# Swapping side chains on a minibinder for an RrF2 family regulator

The target was an RrF2 family transcriptional regulator from Eggerthellaceae: MLINAAQDYALRMCCHLARHGGTASSKEISKATGAPRDYLIQLAQHLREAGIVEGMAGKHGGYRLAKAPWEVSVLAVMEAVYETGEARKLGAEAGYAERQALDVLDGITLLEAM

The starting design was a 69-residue minibinder: MREEEEEEERLRREQREERRRFLITLQERIYRRFEKVVKNQPDPREVEATADYLIYLFDRMLELADAEQ

Predicted starting complex, target first:
Amino acid sequence: MLINAAQDYALRMCCHLARHGGTASSKEISKATGAPRDYLIQLAQHLREAGIVEGMAGKHGGYRLAKAPWEVSVLAVMEAVYETGEARKLGAEAGYAERQALDVLDGITLLEAM
Amino acid sequence: MREEEEEEERLRREQREERRRFLITLQERIYRRFEKVVKNQPDPREVEATADYLIYLFDRMLELADAEQ
């Protein structure tokens, strides 16, 4: 199973939002994570589709978590941005030990990891 | 200008430090939950296979964190 920079940046973005507790602009998130703004916007689209992040309109707009940090697992964030063009969960066809390992990750929340 | 370059270097250092803290915390949490797998899984071969996959995932995250250098 391939893990790439998308998972790394998505986790950093979500942890930043969890620590922030409110709405953060794409510029603020880019500064905090090191990800280019255009790339962050792509990641945010996937995170929104997964119900993890929501966009906020207006001059003080940006992104915030759509769920409490204890309701979002590390695995859920990683799965939301898993490989463009294959919109499927990590471990969907994984073996038993792989599923157990992913269950460990699924048990760790943003609150615990932040 | 030199001050702008120093600020960029400072931001990159702060980003690396925050990422390192996240990975250290994640490793600790993985270990604690893996202890439950050991207690609940009677087959040591399945325990070892699960540990190997967790190590693989964590090592992959470390590689990605280091690649920005």

The binder laid two helices across a largely nonpolar target surface that included Ile3, Val74, Met78, Ala101, Val104, Leu105 and Ile108. Around it lay charged target residues such as Asp8, Arg12 and Arg19. All structures and binding effects here were computed, and none was measured. Every swap below is in the binder.

## 1. Leu54 to His, Arg60 to Gly, Glu68 to Leu

On helix 2, Leu54 rested on target Ala101 and Val104, Arg60 hydrogen-bonded to the target's Ile3 backbone, and Glu68 bonded to target Tyr9. With these swaps, the binder was predicted to grip far more loosely than the starting design. No reliable pose emerged. Burying a polar histidine or putting glycine in a helix could each have been costly.

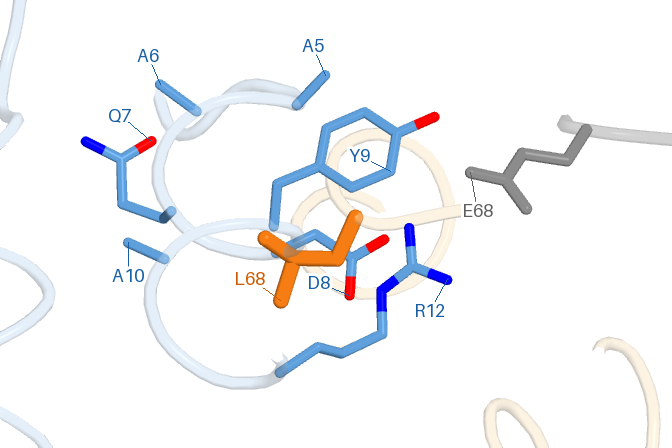
Glu68 to Leu overlaid on the earlier pose, with the old side chain gray, the new one orange, and target residues including Asp8, Tyr9 and Arg12 blue. Each close-up shows one of several predicted models, with close polar atoms joined by dashes; only those that persist from model to model count as bonds in the text.

## 2. Tyr53 to Phe

Tyr53, on helix 2, lay against target Glu98, Ala101 and Leu102 and hydrogen-bonded to that glutamate. Removing its hydroxyl seemed to help predicted binding, and this mutant became the working design. Phe53 stayed on target Glu98 and Ala101, although binder Arg33 lost its salt bridge to target Glu112. The ring's packing probably mattered more than the hydrogen bond.

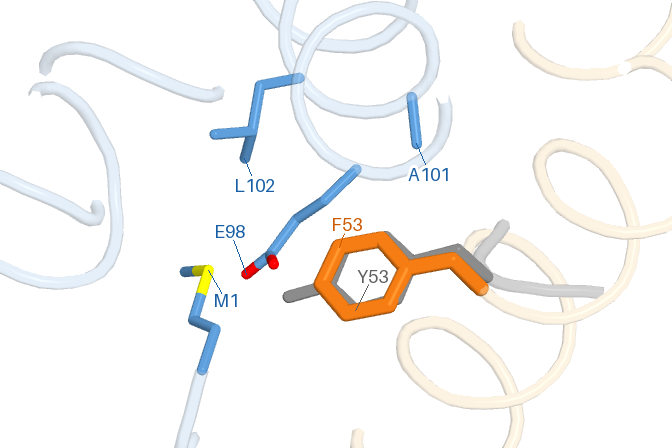
Tyr53 to Phe, with target Glu98, Ala101 and Leu102.

## 3. Thr25 to Val, Met61 to Phe, Leu64 to Val, Glu68 to Arg

Thr25, on helix 1, touched target Ala113. On helix 2, Met61 met target Met78, Leu64 met target Ile3 and Asn4, and Glu68 paired with target Arg12 while sitting near the like-charged Asp8. The mutant ranked above the working design in predicted binding, and all four swaps were kept.

Val25 now touched target Ile108, Phe61 spanned target Ile3, Met78 and Leu105, and Val64 leaned on target Asp8. Arg68 formed a salt bridge with that aspartate and hydrogen bonds to target Tyr9 and the Thr33 backbone, though it lay near target Arg12. Fuller nonpolar packing and the charge reversal may both have contributed.

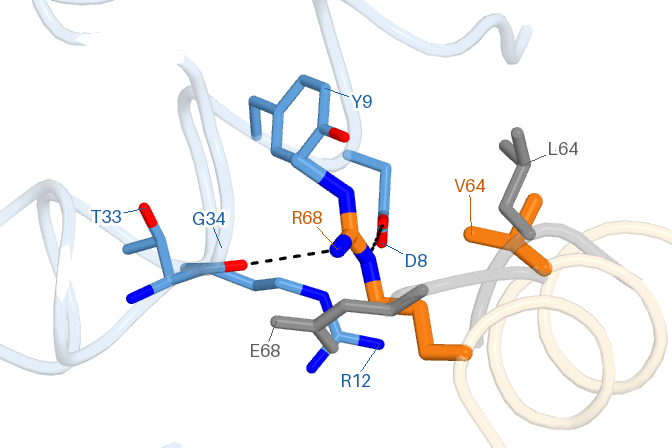
Glu68 to Arg and Leu64 to Val, with the old binder overlaid on the new pose, beside target Asp8, Tyr9 and Arg12.

## 4. Glu14 to Thr, Arg19 to Tyr, Phe53 to Gly

On helix 1, Glu14 hydrogen-bonded to target His20 and Arg19 paired with target Asp8, while Phe53 on helix 2 covered target Ala97 and Glu98. These swaps were expected to lower affinity sharply. The binder could not be placed with confidence. Glycine removed the ring and may have loosened the helix, but the lost polar partners could also have mattered.

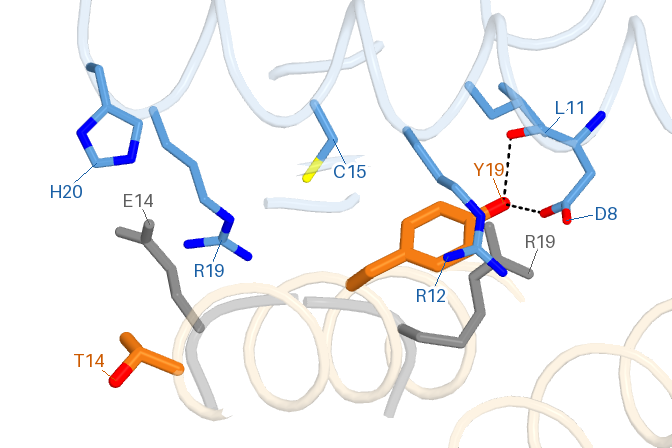
Arg19 to Tyr and Glu14 to Thr, with target Asp8, Arg12 and His20.

## 5. Glu46 to Asp

Glu46, early in helix 2, lay against target Tyr96. In the aspartate mutant, modelled recognition of the target was much poorer. Asp46 held no consistent contact, and binder Thr50 lost touch with target Ala97. With the charge unchanged, the likely causes were shorter reach and aspartate's weaker preference for helices.

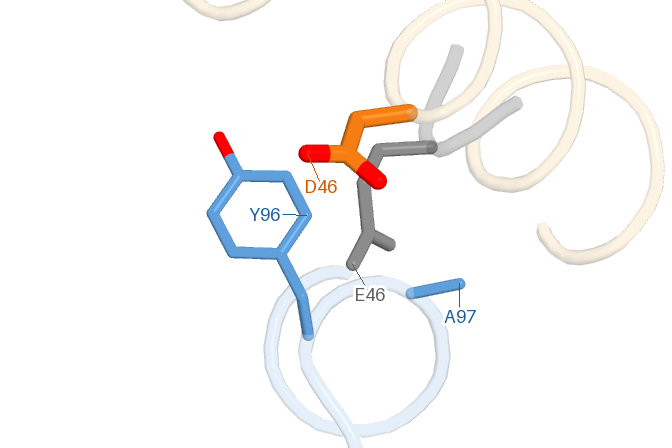
Glu46 to Asp, with target Tyr96 and Ala97.

## 6. Arg19 to Glu, Arg21 to Gln, Phe53 to Tyr

Binder Arg19 paired with target Asp8, Arg21 bonded to the target's Met114 backbone, and Phe53 sat on target Ala97 and Glu98. Once these swaps were made, the computed grip was far looser than the working design's. No pose was dependable. Glu19 may have been repelled by target Asp8, and tyrosine had already fared worse than phenylalanine at position 53.

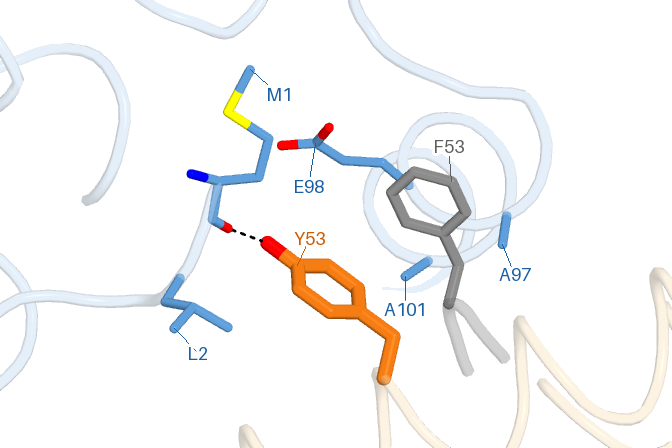
Phe53 to Tyr, with target Ala97, Glu98 and Ala101.

## 7. Glu8 to Tyr, Gln41 to Tyr, Leu57 to Phe

Glu8, on helix 1, had no regular partner. Gln41, in the connecting loop, touched target Tyr96, and Leu57, on helix 2, touched target Leu105. The aromatic swaps seemed to hurt predicted binding badly, leaving the pose uncertain. Phe57 might have crowded the middle of the interface, though it was not tested alone.

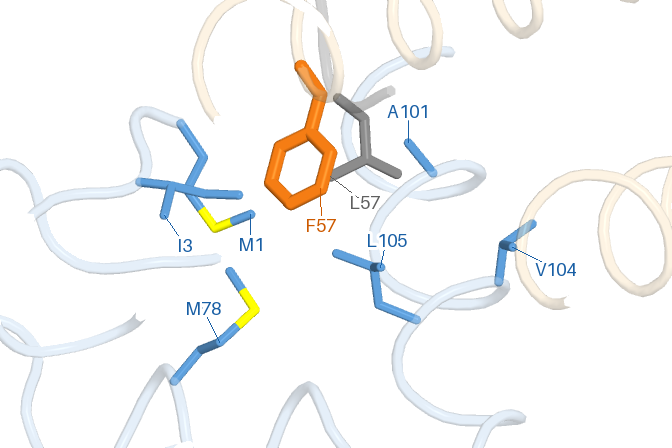
Leu57 to Phe, with target Ile3, Met78, Ala101 and Leu105.

## 8. Glu14 to Gln, Val37 to Met, Gln41 to His, Thr50 to Arg

Glu14 bonded to target His20. In and around the binder's loop, Val37 met target Gln100, Gln41 met target Tyr96, and Thr50 met target Ala97 and Gln100. The prediction put this mutant far below the working design, with no trustworthy placement. Long side chains at 37 and 50 perhaps did not fit where compact ones had approached the target helix.

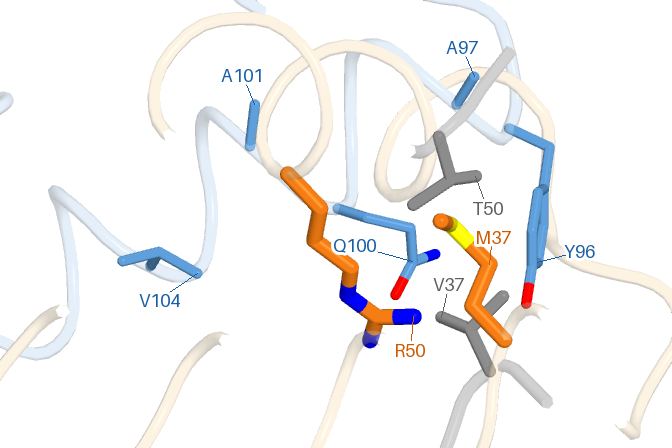
Thr50 to Arg and Val37 to Met overlaid on the earlier pose, with target Tyr96, Ala97 and Gln100.

## 9. Leu26 to Phe, Gln41 to Trp, Leu57 to Tyr, Ala65 to Thr

Leu26, on helix 1, touched target Ile108. Gln41 and Leu57 met target Tyr96 and Leu105 respectively, and Ala65 grazed target Arg12. The swaps were expected to cut affinity severely. Each added bulk, so overpacking was plausible, but without a settled pose no particular clash could be blamed.

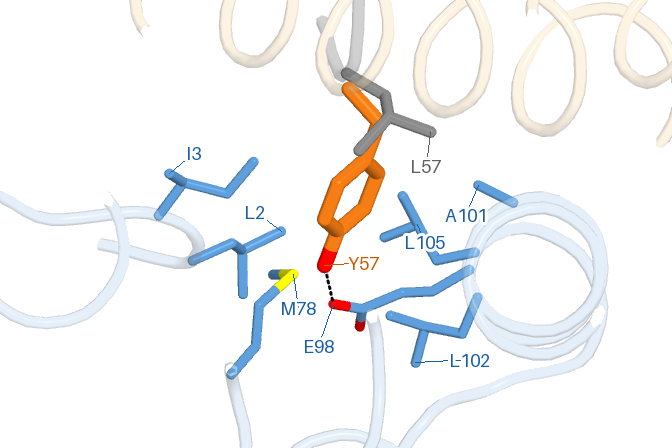
Leu57 to Tyr, with target Ile3, Ala101 and Leu105.

## 10. Ala49 to Phe

Ala49, on helix 2, only brushed target Ala97. With phenylalanine there, predicted recognition was far poorer. The ring likewise only brushed that alanine, while binder Arg19 lost its salt bridge to target Asp8, Gln41 left target Tyr96, and Arg68 lost its bond to target Tyr9. These scattered losses suggested a shift of the whole binder, which the local contacts did not explain.

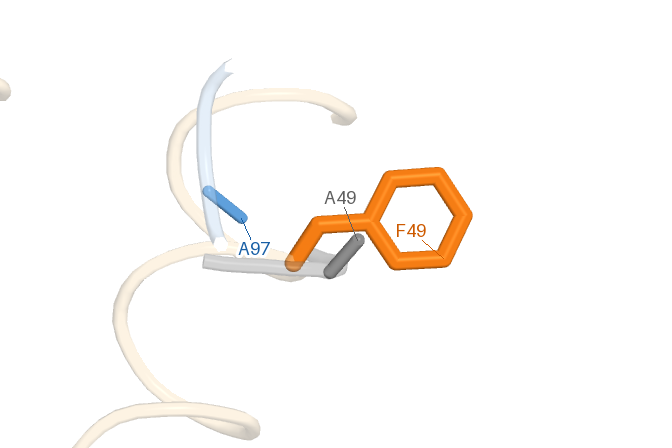
Ala49 to Phe, with target Ala97.

## 11. Glu8 to Asp, Phe22 to His, Leu54 to Phe, Arg68 to Leu

Glu8 made no lasting contact, but Phe22, also on helix 1, nestled among target Leu11, Val74, Ile108 and Ala113. Leu54 faced target Ala101, and Arg68 engaged target Asp8 and Tyr9. The mutant was predicted to hold the target far more loosely and found no convincing pose. Polarity at 22, bulk at 54 and the missing salt bridge at 68 were all possible causes.

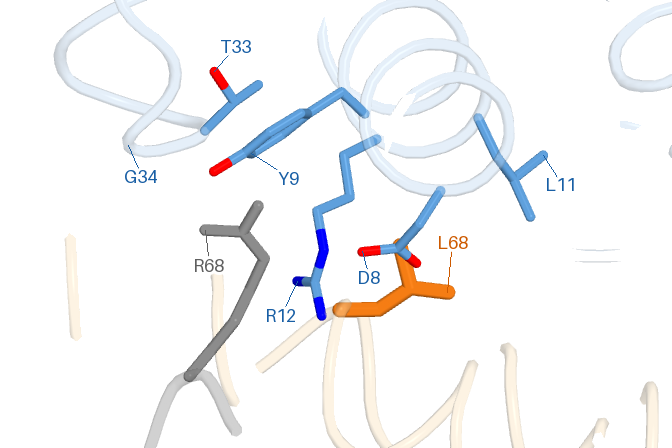
Arg68 to Leu overlaid on the earlier pose, with target Asp8, Tyr9 and Arg12.

## 12. Leu11 to Met, Arg19 to Asp, Glu46 to Ile

Binder Leu11, on helix 1, rested on target Lys31 and Ala32, Arg19 paired with target Asp8, and Glu46 touched target Tyr96. Together the swaps appeared to damage computed binding heavily, and the pose was unresolved. Asp19 may have set acid against acid, and position 46 had already proved sensitive.

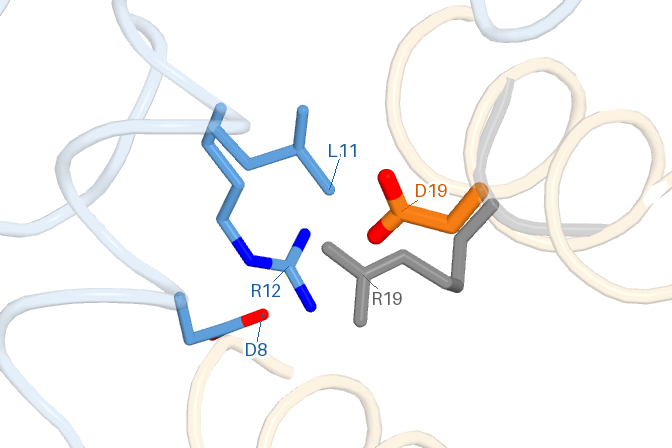
Arg19 to Asp overlaid on the earlier pose, with target Asp8, Leu11 and Arg12.

## 13. Leu11 to Met, Arg21 to Gln, Phe53 to Arg, Leu54 to Ala

Binder Leu11 touched target Lys31 and Ala32, and Arg21 bonded to the target's Met114 backbone. Phe53 and Leu54 together covered target Ala97, Glu98 and Ala101. This mutant ranked far below the working design in predicted binding and could not be reliably positioned. Stripping neighbouring hydrophobic side chains from helix 2 was a plausible reason.

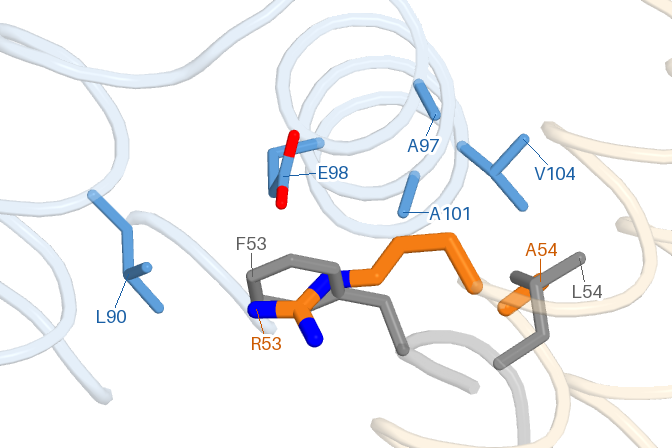
Phe53 to Arg and Leu54 to Ala, with target Ala97, Glu98 and Ala101.

## 14. Arg19 to Val, Arg33 to Asn, Arg60 to Asn

Binder Arg19 paired with target Asp8 but also lay near target Arg12. Arg33, on helix 1, contacted target Gln100 and Val104, and Arg60 bonded to the target's Ile3 backbone. Replacing these arginines was expected to raise affinity, and the mutant became the working design.

Val19 only grazed target Arg12, and Asn33 preserved a hydrogen bond to target Gln100. Asn60 lay along target Met1 to Ile3, bonding to the Leu2 backbone, while binder Phe53 and Leu57 both reached target Ala101. Relief of charge repulsion and a closer seating of helix 2 may have outweighed the lost salt bridge.

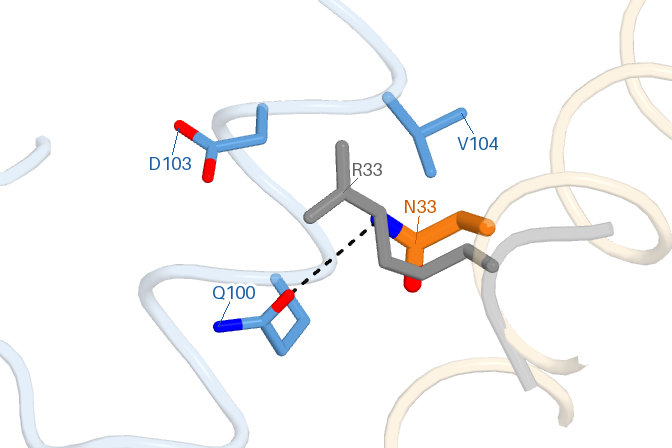
Arg33 to Asn, with target Gln100, Asp103 and Val104.

## 15. Glu7 to Gln, Val37 to Leu, Phe61 to Glu, Arg68 to Leu

Glu7 and Arg68 formed salt bridges with target Lys31 and Asp8 respectively. Val37 touched target Tyr96 and Gln100, and Phe61 touched target Ile3 and Leu105. Modelled recognition in this mutant was much poorer, with no credible pose. A carboxylate on the nonpolar patch was probably costly, and neither salt bridge could have survived.

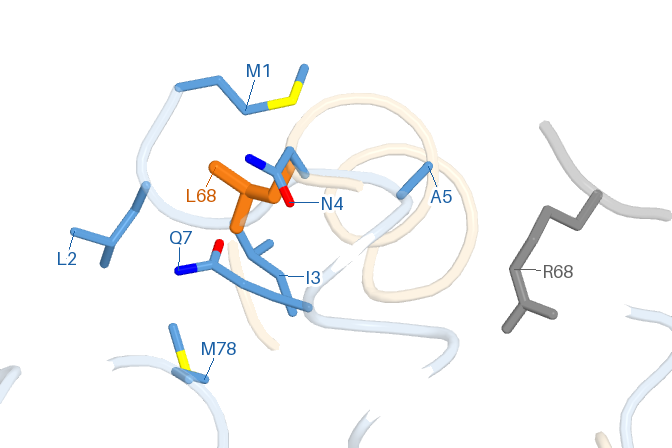
Arg68 to Leu overlaid on the earlier pose, with target Ile3, Asn4, Ala5 and Gln7.

## 16. Ala49 to Glu, Ala65 to Met, Gln69 to Ile

On helix 2, Ala49 and Ala65 just reached target Ala97 and Arg12 respectively, while the terminal Gln69 had no stable partner. With these swaps the binder was predicted to grip more tightly, so they were carried forward. Met65 lay against target Asp8 and hydrogen-bonded through its own backbone to target Arg12, and binder Phe61 regained target Met78. Glu49 and Ile69 added no contacts, which made Met65 a tempting explanation, though no mutant isolated it.

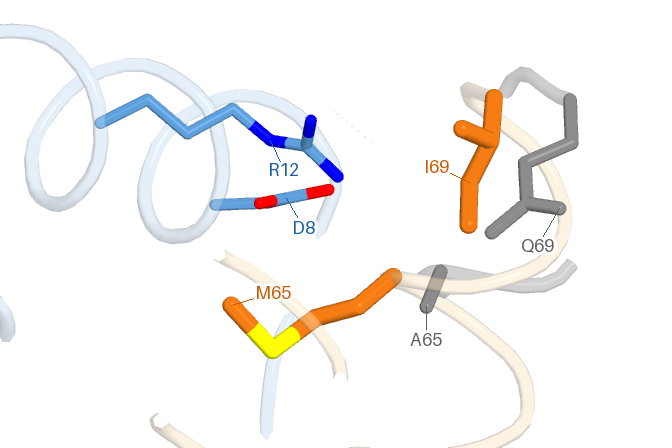
Ala65 to Met and Gln69 to Ile, with target Asp8 and Arg12.

## 17. Phe61 to Leu

Phe61 bridged target Ile3, Met78 and Leu105. The swap seemed to hurt predicted binding and was not kept. Leu61 reached only target Ile3, and binder Tyr56 and Asn60 lost their packing against target Leu2. Leucine, like the original methionine, apparently covered less of this patch than the ring did.

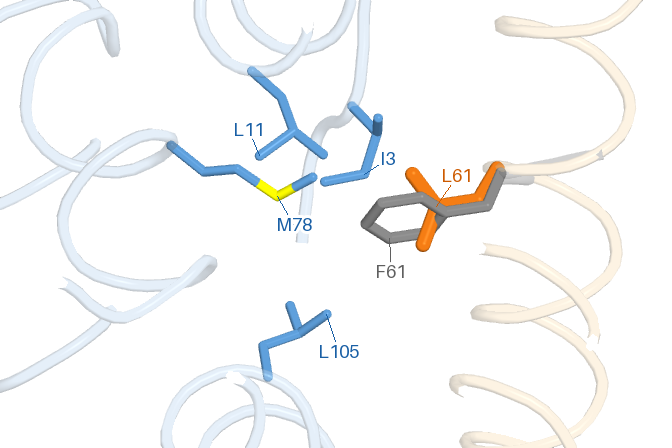
Phe61 to Leu, with target Ile3, Met78 and Leu105.

## What this target wants from a binder

The best design was mutant 16, which also carried the swaps of mutants 2, 3 and 14 and was predicted to bind far better than the start, in a confidently modelled pose: MREEEEEEERLRREQREEVRRFLIVLQERIYRNFEKVVKNQPDPREVEETADFLIYLFDNFLEVMDARI

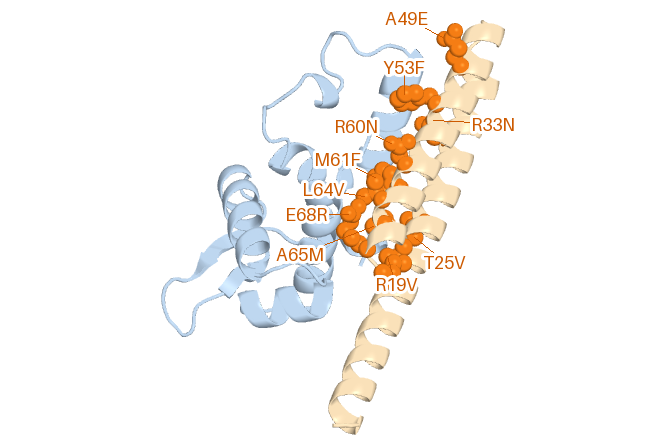
The final complex, with the target pale blue, the binder pale orange, and side chains that differ from the start as orange spheres.

The predictions favored a nonpolar stripe on binder helix 2, with Phe53, Leu54, Leu57 and Phe61 covering target Leu2, Ile3, Met78, Ala101 and Leu105. Single swaps gave the firmest evidence, preferring phenylalanine to tyrosine at 53, phenylalanine to leucine at 61, and glutamate to aspartate at 46, beside target Tyr96. Helix 1 added hydrophobic packing through Phe22, Val25, Ile30 and Val37.

At the edges, where the evidence came from grouped swaps, the predictions favored short amides at binder 33 and 60, bonding to target Gln100 and the Leu2 backbone. They also favored a small neutral residue at binder 19, and Met65 and Arg68 against target Asp8.

They argued against phenylalanine at binder 49 and, less certainly, against acids at 19 or 61, glycine in helix 2, leucine at 68, and extra bulk at 37, 41, 50, 54 or 57.